Designing an antibody Fv against an acyl carrier protein

The target was an acyl carrier protein from Gammaproteobacteria.

Target sequence: MSNVVRDFIVSLLEKKQAIPAVLDINDYRFMESGHIDSLAVMKFILQIEDKFDIEISDEDMLSQQFQTVGGLSAIVNEKIGLK

Starting Fv, numbered sequentially along each chain: VH: EVQLVESGGGLIQPGGSLRLSCAASGLTISKHKMSWVRQAPGKGLEWVSVIKSRGGTYYADSVKGRFTISRDNSKNTLYLQMNSLRAEDTAVYYCARSNVYIDSWGQGTLVTVSS VL: DIQMTQSPSSLSASVGDRVTITCQASQDVLKFLNWYQQKPGKAPKLLIYDATSLQTGVPSRFSGSGSGTDFTFTISSLQPEDIATYYCQQSDGTPWTFGQGTRLEIK

Modelled complex:
């Protein structure tokens, strides 16, 4: 898993508000925590899609992987690798 | 093996137009973010334009309104239409695959704008 | 625009020397910093991407480090074929921008 994808996702989250101290940032749940609400999630995803020139599908967004920073990073890295 | 081959450069007078082409093999242009990067003789590298896989485009301020990036996916070819050329546009123009960084460069084609 | 400043602009070193080139971004670019080598008359070639990652086929004597605004490119033991101009480039913000280049010569 590329560090630059995770770092970018973390940077977007931190621009909005500080991420609480956690043992492993990959396990952080950005929607469940209230960090990114349902109104903001499309802007968040569009920023990621634009940065890496990829598409995050509705199926991706419904997946369990989507729920965490680490899982979202894995989805994005997979999309980059398919190019 | 990815190969990018530029063509269409040459000598042109100020105010003239040229269209550069970049034929790609070993990659499908429509799946990638593709850029034009230029280098004036003896100078550094300057990003000129990009077309994203989903079609969005960006231009450096120095070329906005004069240059147009496009592609023909059926020919797997990237284009740069250059209009209203100026002396400062004199450079080698490189085609580049530029998804997250530039991982493939063409050999370049020289554009000289001089009276 | 994000300005990229390389140091030095040129340098001369002997075969076997350790060579260090620095690159400073005008704002935080995380690790979206890449290094390219350009030999005379040739297109640039990617050496290091994402600040520290070595591109496939690039000799291990080349390395990169740093994050944020300050980045370093190192050749651990200079070889004759390393005569080139080296460029850093940030890929965090639009427009993508390059350093002015560092011309490396053998003494």

All structures and binding effects described here were computed, not measured in a laboratory.

The first candidate, light T94E in CDR-L3, was predicted to improve binding. Neither threonine nor glutamate touched the target steadily, so the contacts did not explain the gain. This candidate became the working design.

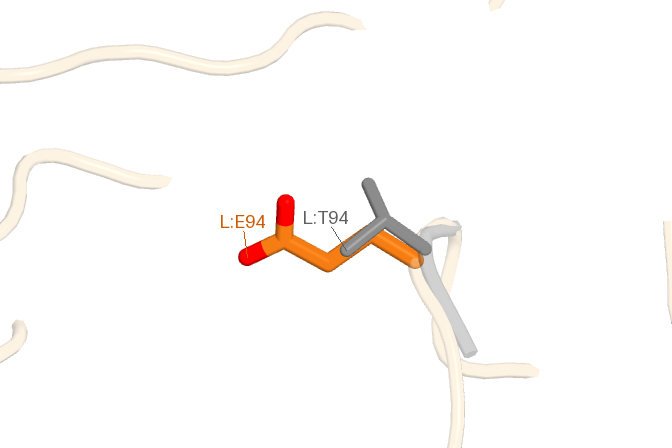
Light T94E, with no target residue near enough to draw; close-ups show old side chains in gray, new ones in orange and target residues in blue. Here and below, any dashes link polar atoms that lie close in one sampled model; only those that persist from model to model count as bonds in the text.

Heavy K31R + heavy G56K + light T52D was also predicted to improve binding. Heavy R31 kept the backbone hydrogen bond to target K83 and added a hydrogen bond to the backbone of target L82. In CDR-H2, heavy K56 formed a salt bridge with target D50 where glycine had made no steady contact. Light D52 only grazed target S2, and light L30 left target D7. The new polar bonds plausibly helped, although no replacement was tested alone. All three were carried forward.

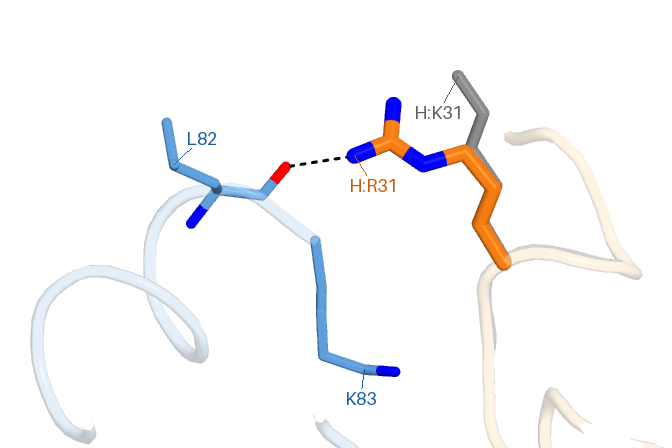
Heavy K31R beside target L82 and K83.

For heavy V100L + light F32G + light D92Y, the prediction was greatly impaired binding. Heavy L100 reached target F52 as well as I80, and light Y92 traded a salt bridge with target K51 for packing on target F8. Glycine at light 32, however, lost everything the phenylalanine had touched: target V4, F8, K51 and F52. Emptying this largely hydrophobic site was the likeliest cause, though heavy R31 and N99 also lost contacts with target K83. The working design was retained.

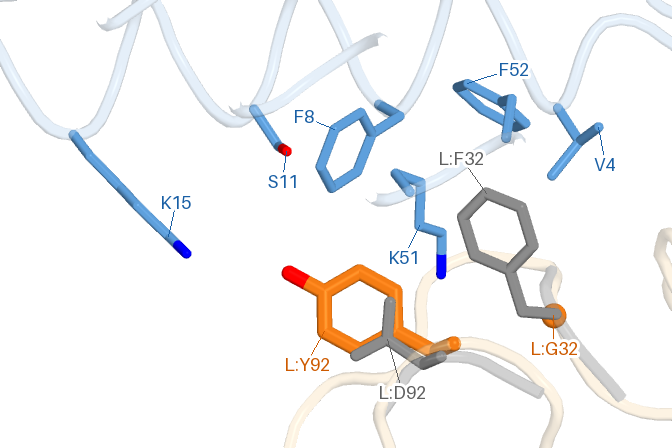
Light D92Y and light F32G with target V4, F8, K51 and F52.

Heavy H32N, in CDR-H1, left predicted binding about the same. Histidine had packed against target K83, whereas asparagine only brushed target D53 and K83. The ring therefore seemed to contribute little, and the replacement was not adopted.

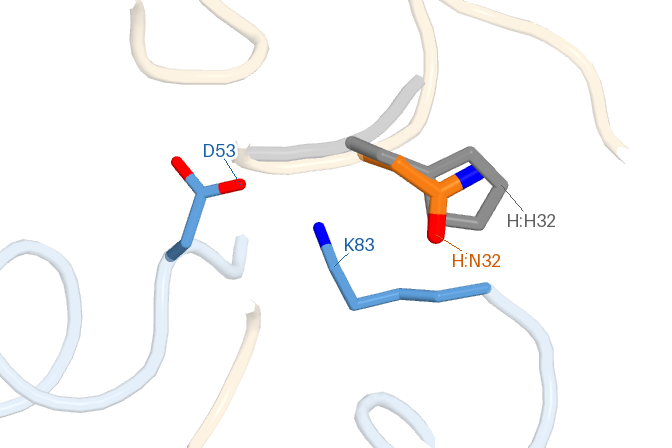
Heavy H32N near target D53 and K83.

Light D92L was predicted to improve binding. Aspartate had made a salt bridge and a backbone hydrogen bond with target K51, and leucine gave up both to pack against target F8. Elsewhere, light L30 returned to target D7 and heavy K52 gained a hydrogen bond to the backbone of target D50. Covering an aromatic ring may have been worth more than an ion pair that competed with water. Light L92 joined the working design.

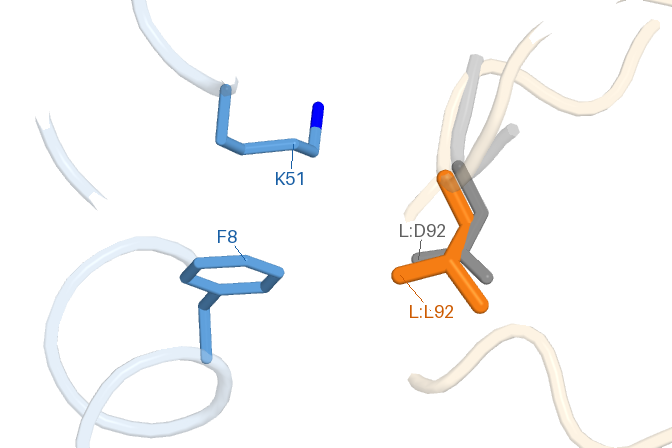
Light D92L with target F8 and K51.

The replacement heavy K52R was predicted to impair binding. Arginine preserved the lysine's salt bridge and hydrogen bond with target D50 and added packing there, so the contacts offered no clear reason for the loss. Lysine stayed.

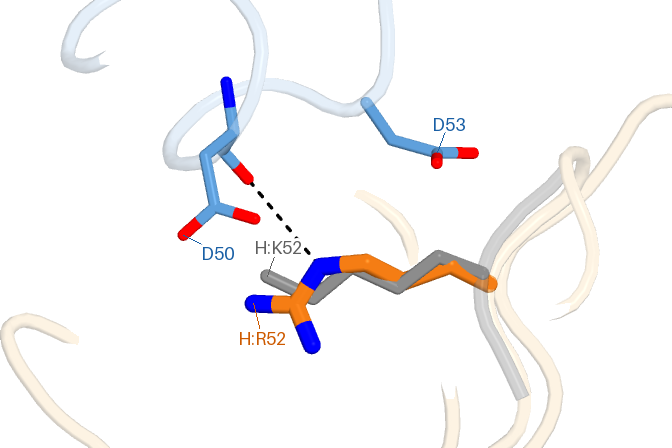
Heavy K52R beside target D50 and D53.

Heavy Y58F + heavy N99L + light D50R was predicted to impair binding severely. The complex could not be modelled with confidence, leaving no new contacts to interpret. Previously, heavy Y58 had skimmed target D50, heavy N99 had lain against target K83, and light D50 against target V4. Either the lost polar groups or the charge reversal could have mattered, and the set was dropped.

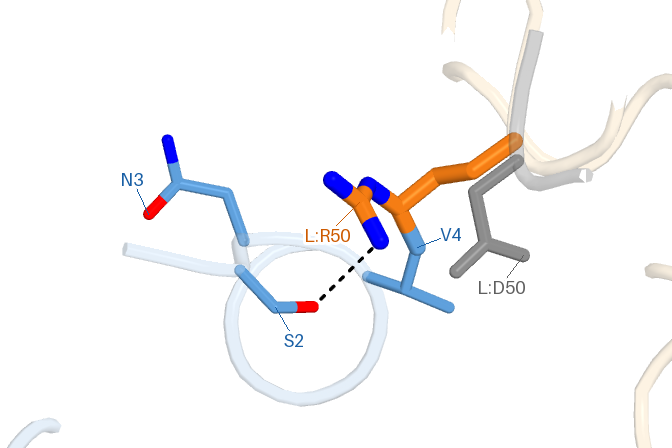
Light D50R near target S2, N3 and V4.

With heavy Y58T, predicted binding was essentially unchanged. The tyrosine's faint contact with target D50 disappeared, suggesting that this position was peripheral. The working design kept tyrosine.

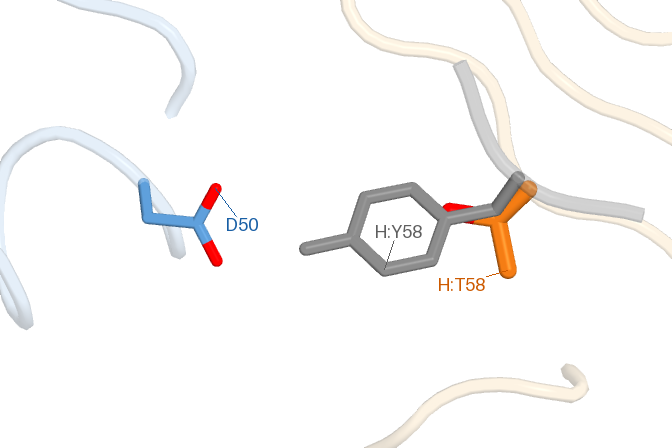
Heavy Y58T near target D50.

A large impairment of binding was predicted for heavy K33Y. Lysine had packed against target D53 and hydrogen-bonded to it through its own backbone, while the tyrosine variant gave no reliable binding arrangement. A flexible, positive side chain probably suited this acidic loop better than a bulky ring, and lysine was kept.

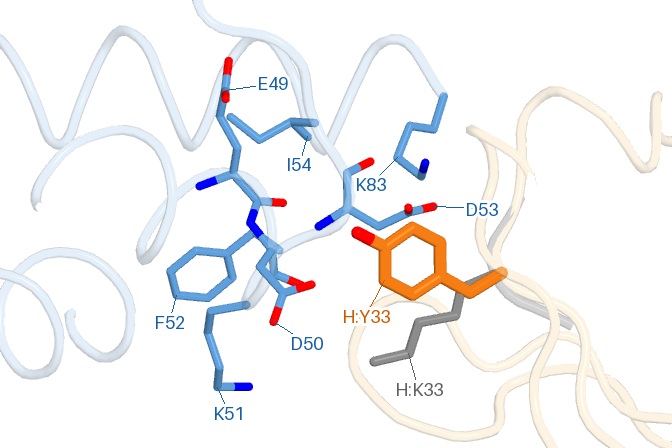
Heavy K33Y laid onto the earlier design's pose, among target E49 to I54 and K83.

Heavy K52F was predicted to impair binding sharply. Phenylalanine rested on target D53 but could supply neither the salt bridge nor the hydrogen bond to target D50, and heavy K33 lost its hold on target D53. Together with the milder loss from arginine, this suggested that both the charge and the shape of lysine mattered. The candidate was discarded.

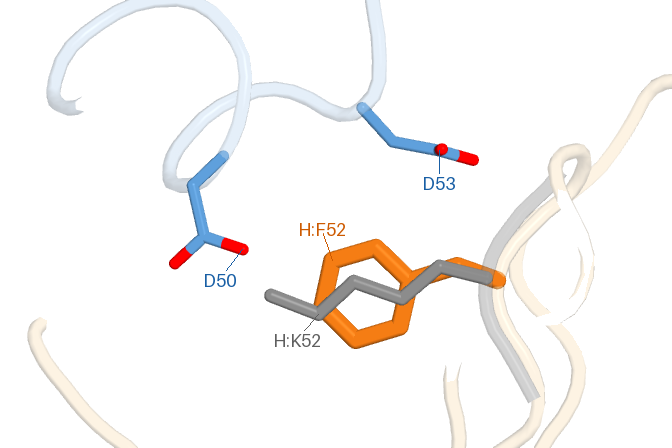
Heavy K52F beside target D50 and D53.

Heavy S53T made little difference to predicted binding. Threonine kept the serine's backbone and side-chain hydrogen bonds to target D53 and added one to target K83. Either small hydroxyl-bearing residue seemed adequate, and serine remained.

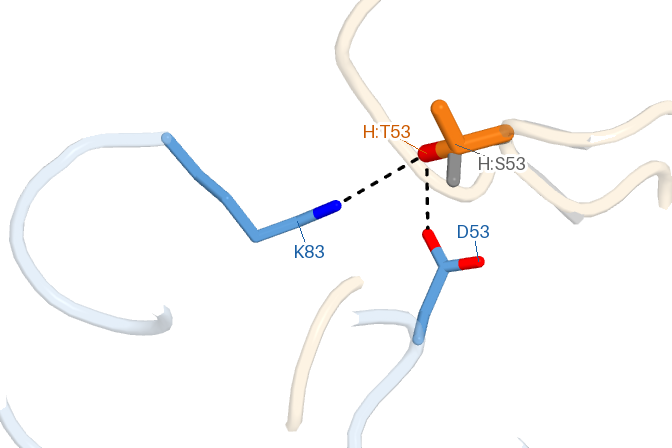
Heavy S53T with target D53 and K83.

The combination light L30I + light F32L + light L92F was predicted to impair binding greatly. Light I30 kept target D7 but exchanged S11 for F8, while light F92 stayed on target F8 and regained the backbone hydrogen bond to target K51. Light L32 held only target V4, losing F8, K51 and F52. As with glycine, removal of the ring at light 32 was a likely but unisolated cause. None of these replacements was kept.

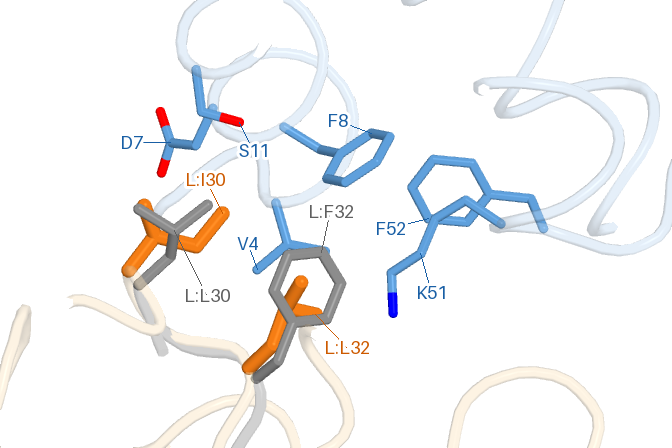
Light F32L and light L30I with target V4, D7, F8, S11, K51 and F52.

On its own, light L30F in CDR-L1 was predicted to impair binding markedly. Leucine had lain against the target helix at D7 and S11, but with phenylalanine no trustworthy complex emerged. The rigid ring may have fitted this surface poorly, and leucine was retained.

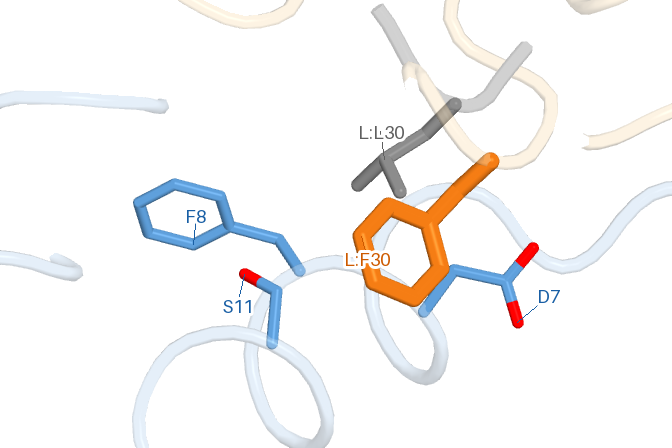
Light L30F near target D7, F8 and S11.

Heavy N99Q + light D52T + light L92Y was predicted to leave binding much as it was. In CDR-H3, the longer heavy Q99 still touched target K83 and added hydrogen bonds to target D53 and the backbone of F52 and D53. Light Y92 stayed on target F8 and hydrogen-bonded to target K15 and K51, while light 52 made no steady contact either way. Heavy V100, however, left target I80. That loss, or the cost of stripping water from polar groups, may have offset the extra bonds. The working design stood.

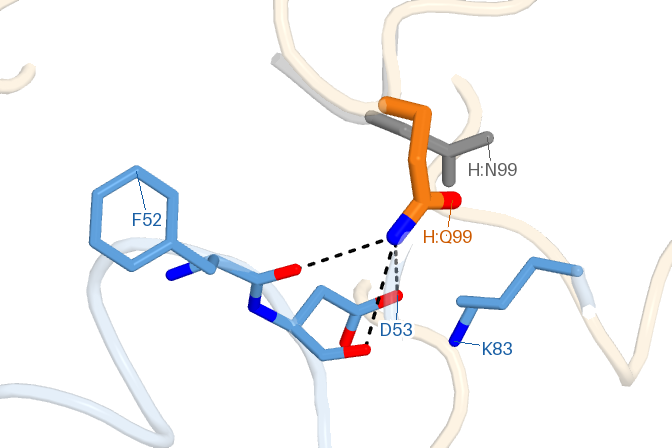
Heavy N99Q with target F52, D53 and K83.

For heavy K56G + light K31E + light L92W, binding was predicted to be strongly impaired. Glycine removed the salt bridge from heavy 56 to target D50, and heavy K52 lost its hydrogen bond to that residue's backbone. Light K31 had only grazed target V4 and D7, but glutamate pressed a negative charge against D7. Light W92 still packed on target F8 and gained a backbone hydrogen bond to target K51. The poorer charge pairing was a plausible explanation, though the tryptophan could not be cleared. The set was rejected.

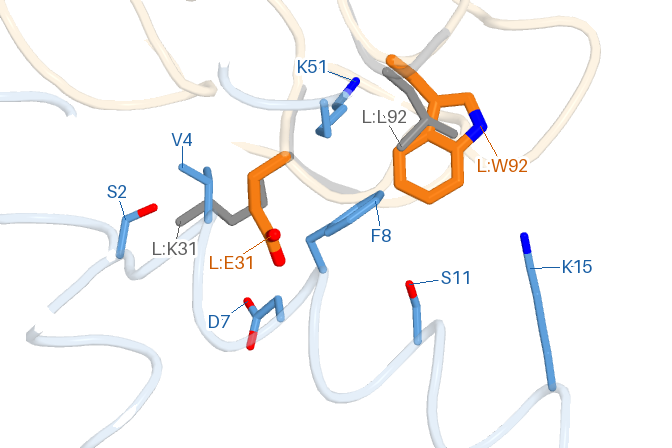
Light L92W and light K31E with target V4, D7, F8 and K51.

Heavy N99L + heavy V100P + light L30M was predicted to impair binding substantially. Heavy L99 lost the asparagine's contact with target K83, heavy P100 shifted from target I80 to F52, and light M30 added target F8 to D7 and S11. Losing a polar side chain and constraining CDR-H3 with proline may have disturbed the loop, but the effects could not be separated. Nothing was carried forward.

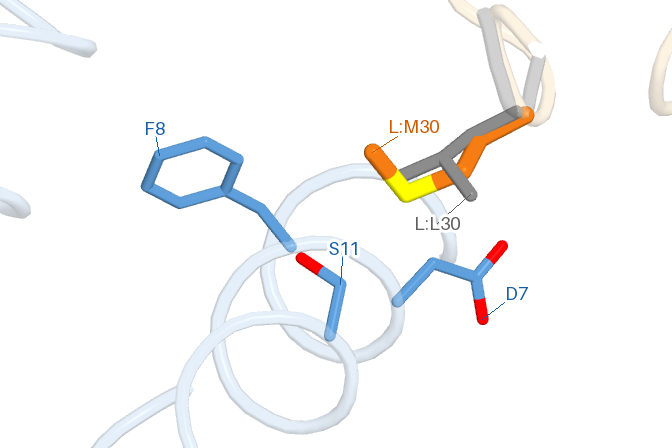
Light L30M against target D7, F8 and S11.

Heavy V100T had no appreciable effect on predicted binding. Valine had packed against target I80, whereas the similarly shaped threonine merely brushed target F52. The I80 contact thus appeared dispensable, and valine stayed.

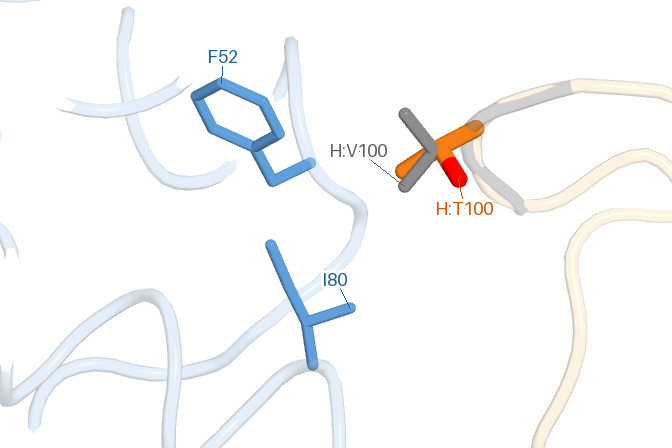
Heavy V100T near target F52 and I80.

The best design overall was light T94E + heavy K31R + heavy G56K + light T52D + light D92L. Its interface was modelled with confidence, and it was predicted to bind far better than the starting Fv.

Final sequence: VH: EVQLVESGGGLIQPGGSLRLSCAASGLTISRHKMSWVRQAPGKGLEWVSVIKSRGKTYYADSVKGRFTISRDNSKNTLYLQMNSLRAEDTAVYYCARSNVYIDSWGQGTLVTVSS VL: DIQMTQSPSSLSASVGDRVTITCQASQDVLKFLNWYQQKPGKAPKLLIYDADSLQTGVPSRFSGSGSGTDFTFTISSLQPEDIATYYCQQSLGEPWTFGQGTRLEIK

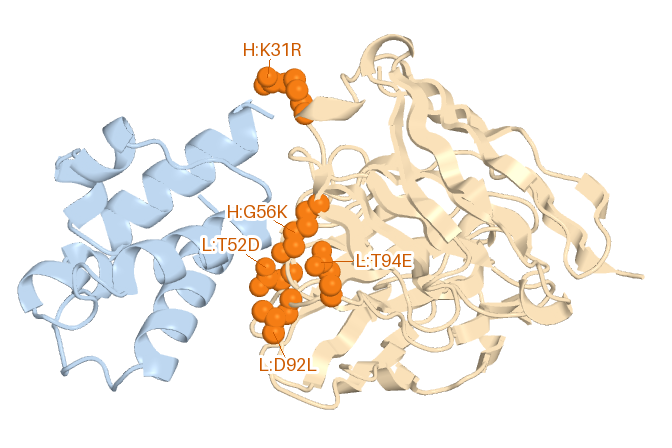
The final complex, with the target in pale blue, the binder in pale orange and side chains that differ from the start as orange spheres.

The predictions favored a hydrophobic light-chain surface against the target's helices. Light F32 spanned target V4, F8, K51 and F52, flanked by leucine at light 92 on target F8 and leucine at light 30 on target D7 and S11. On the heavy chain, they favored lysines at 33, 52 and 56 facing target D50 and D53, with serine or threonine at 53. Heavy R31 and a polar amide at heavy 99 met the target's C-terminus, while heavy 32, 58 and 100 tolerated the small polar residues tried. Light E94 was favored for reasons that remained unclear, since it ended up near the like-charged target D50.

The predictions argued against aromatic rings at light 30, heavy 33 and heavy 52, and against arginine at heavy 52. Less certainly, because these changes came only in combinations, they disfavored shrinking light F32, placing an acid beside target D7, removing heavy K56, and introducing leucine at heavy 99 or proline at heavy 100.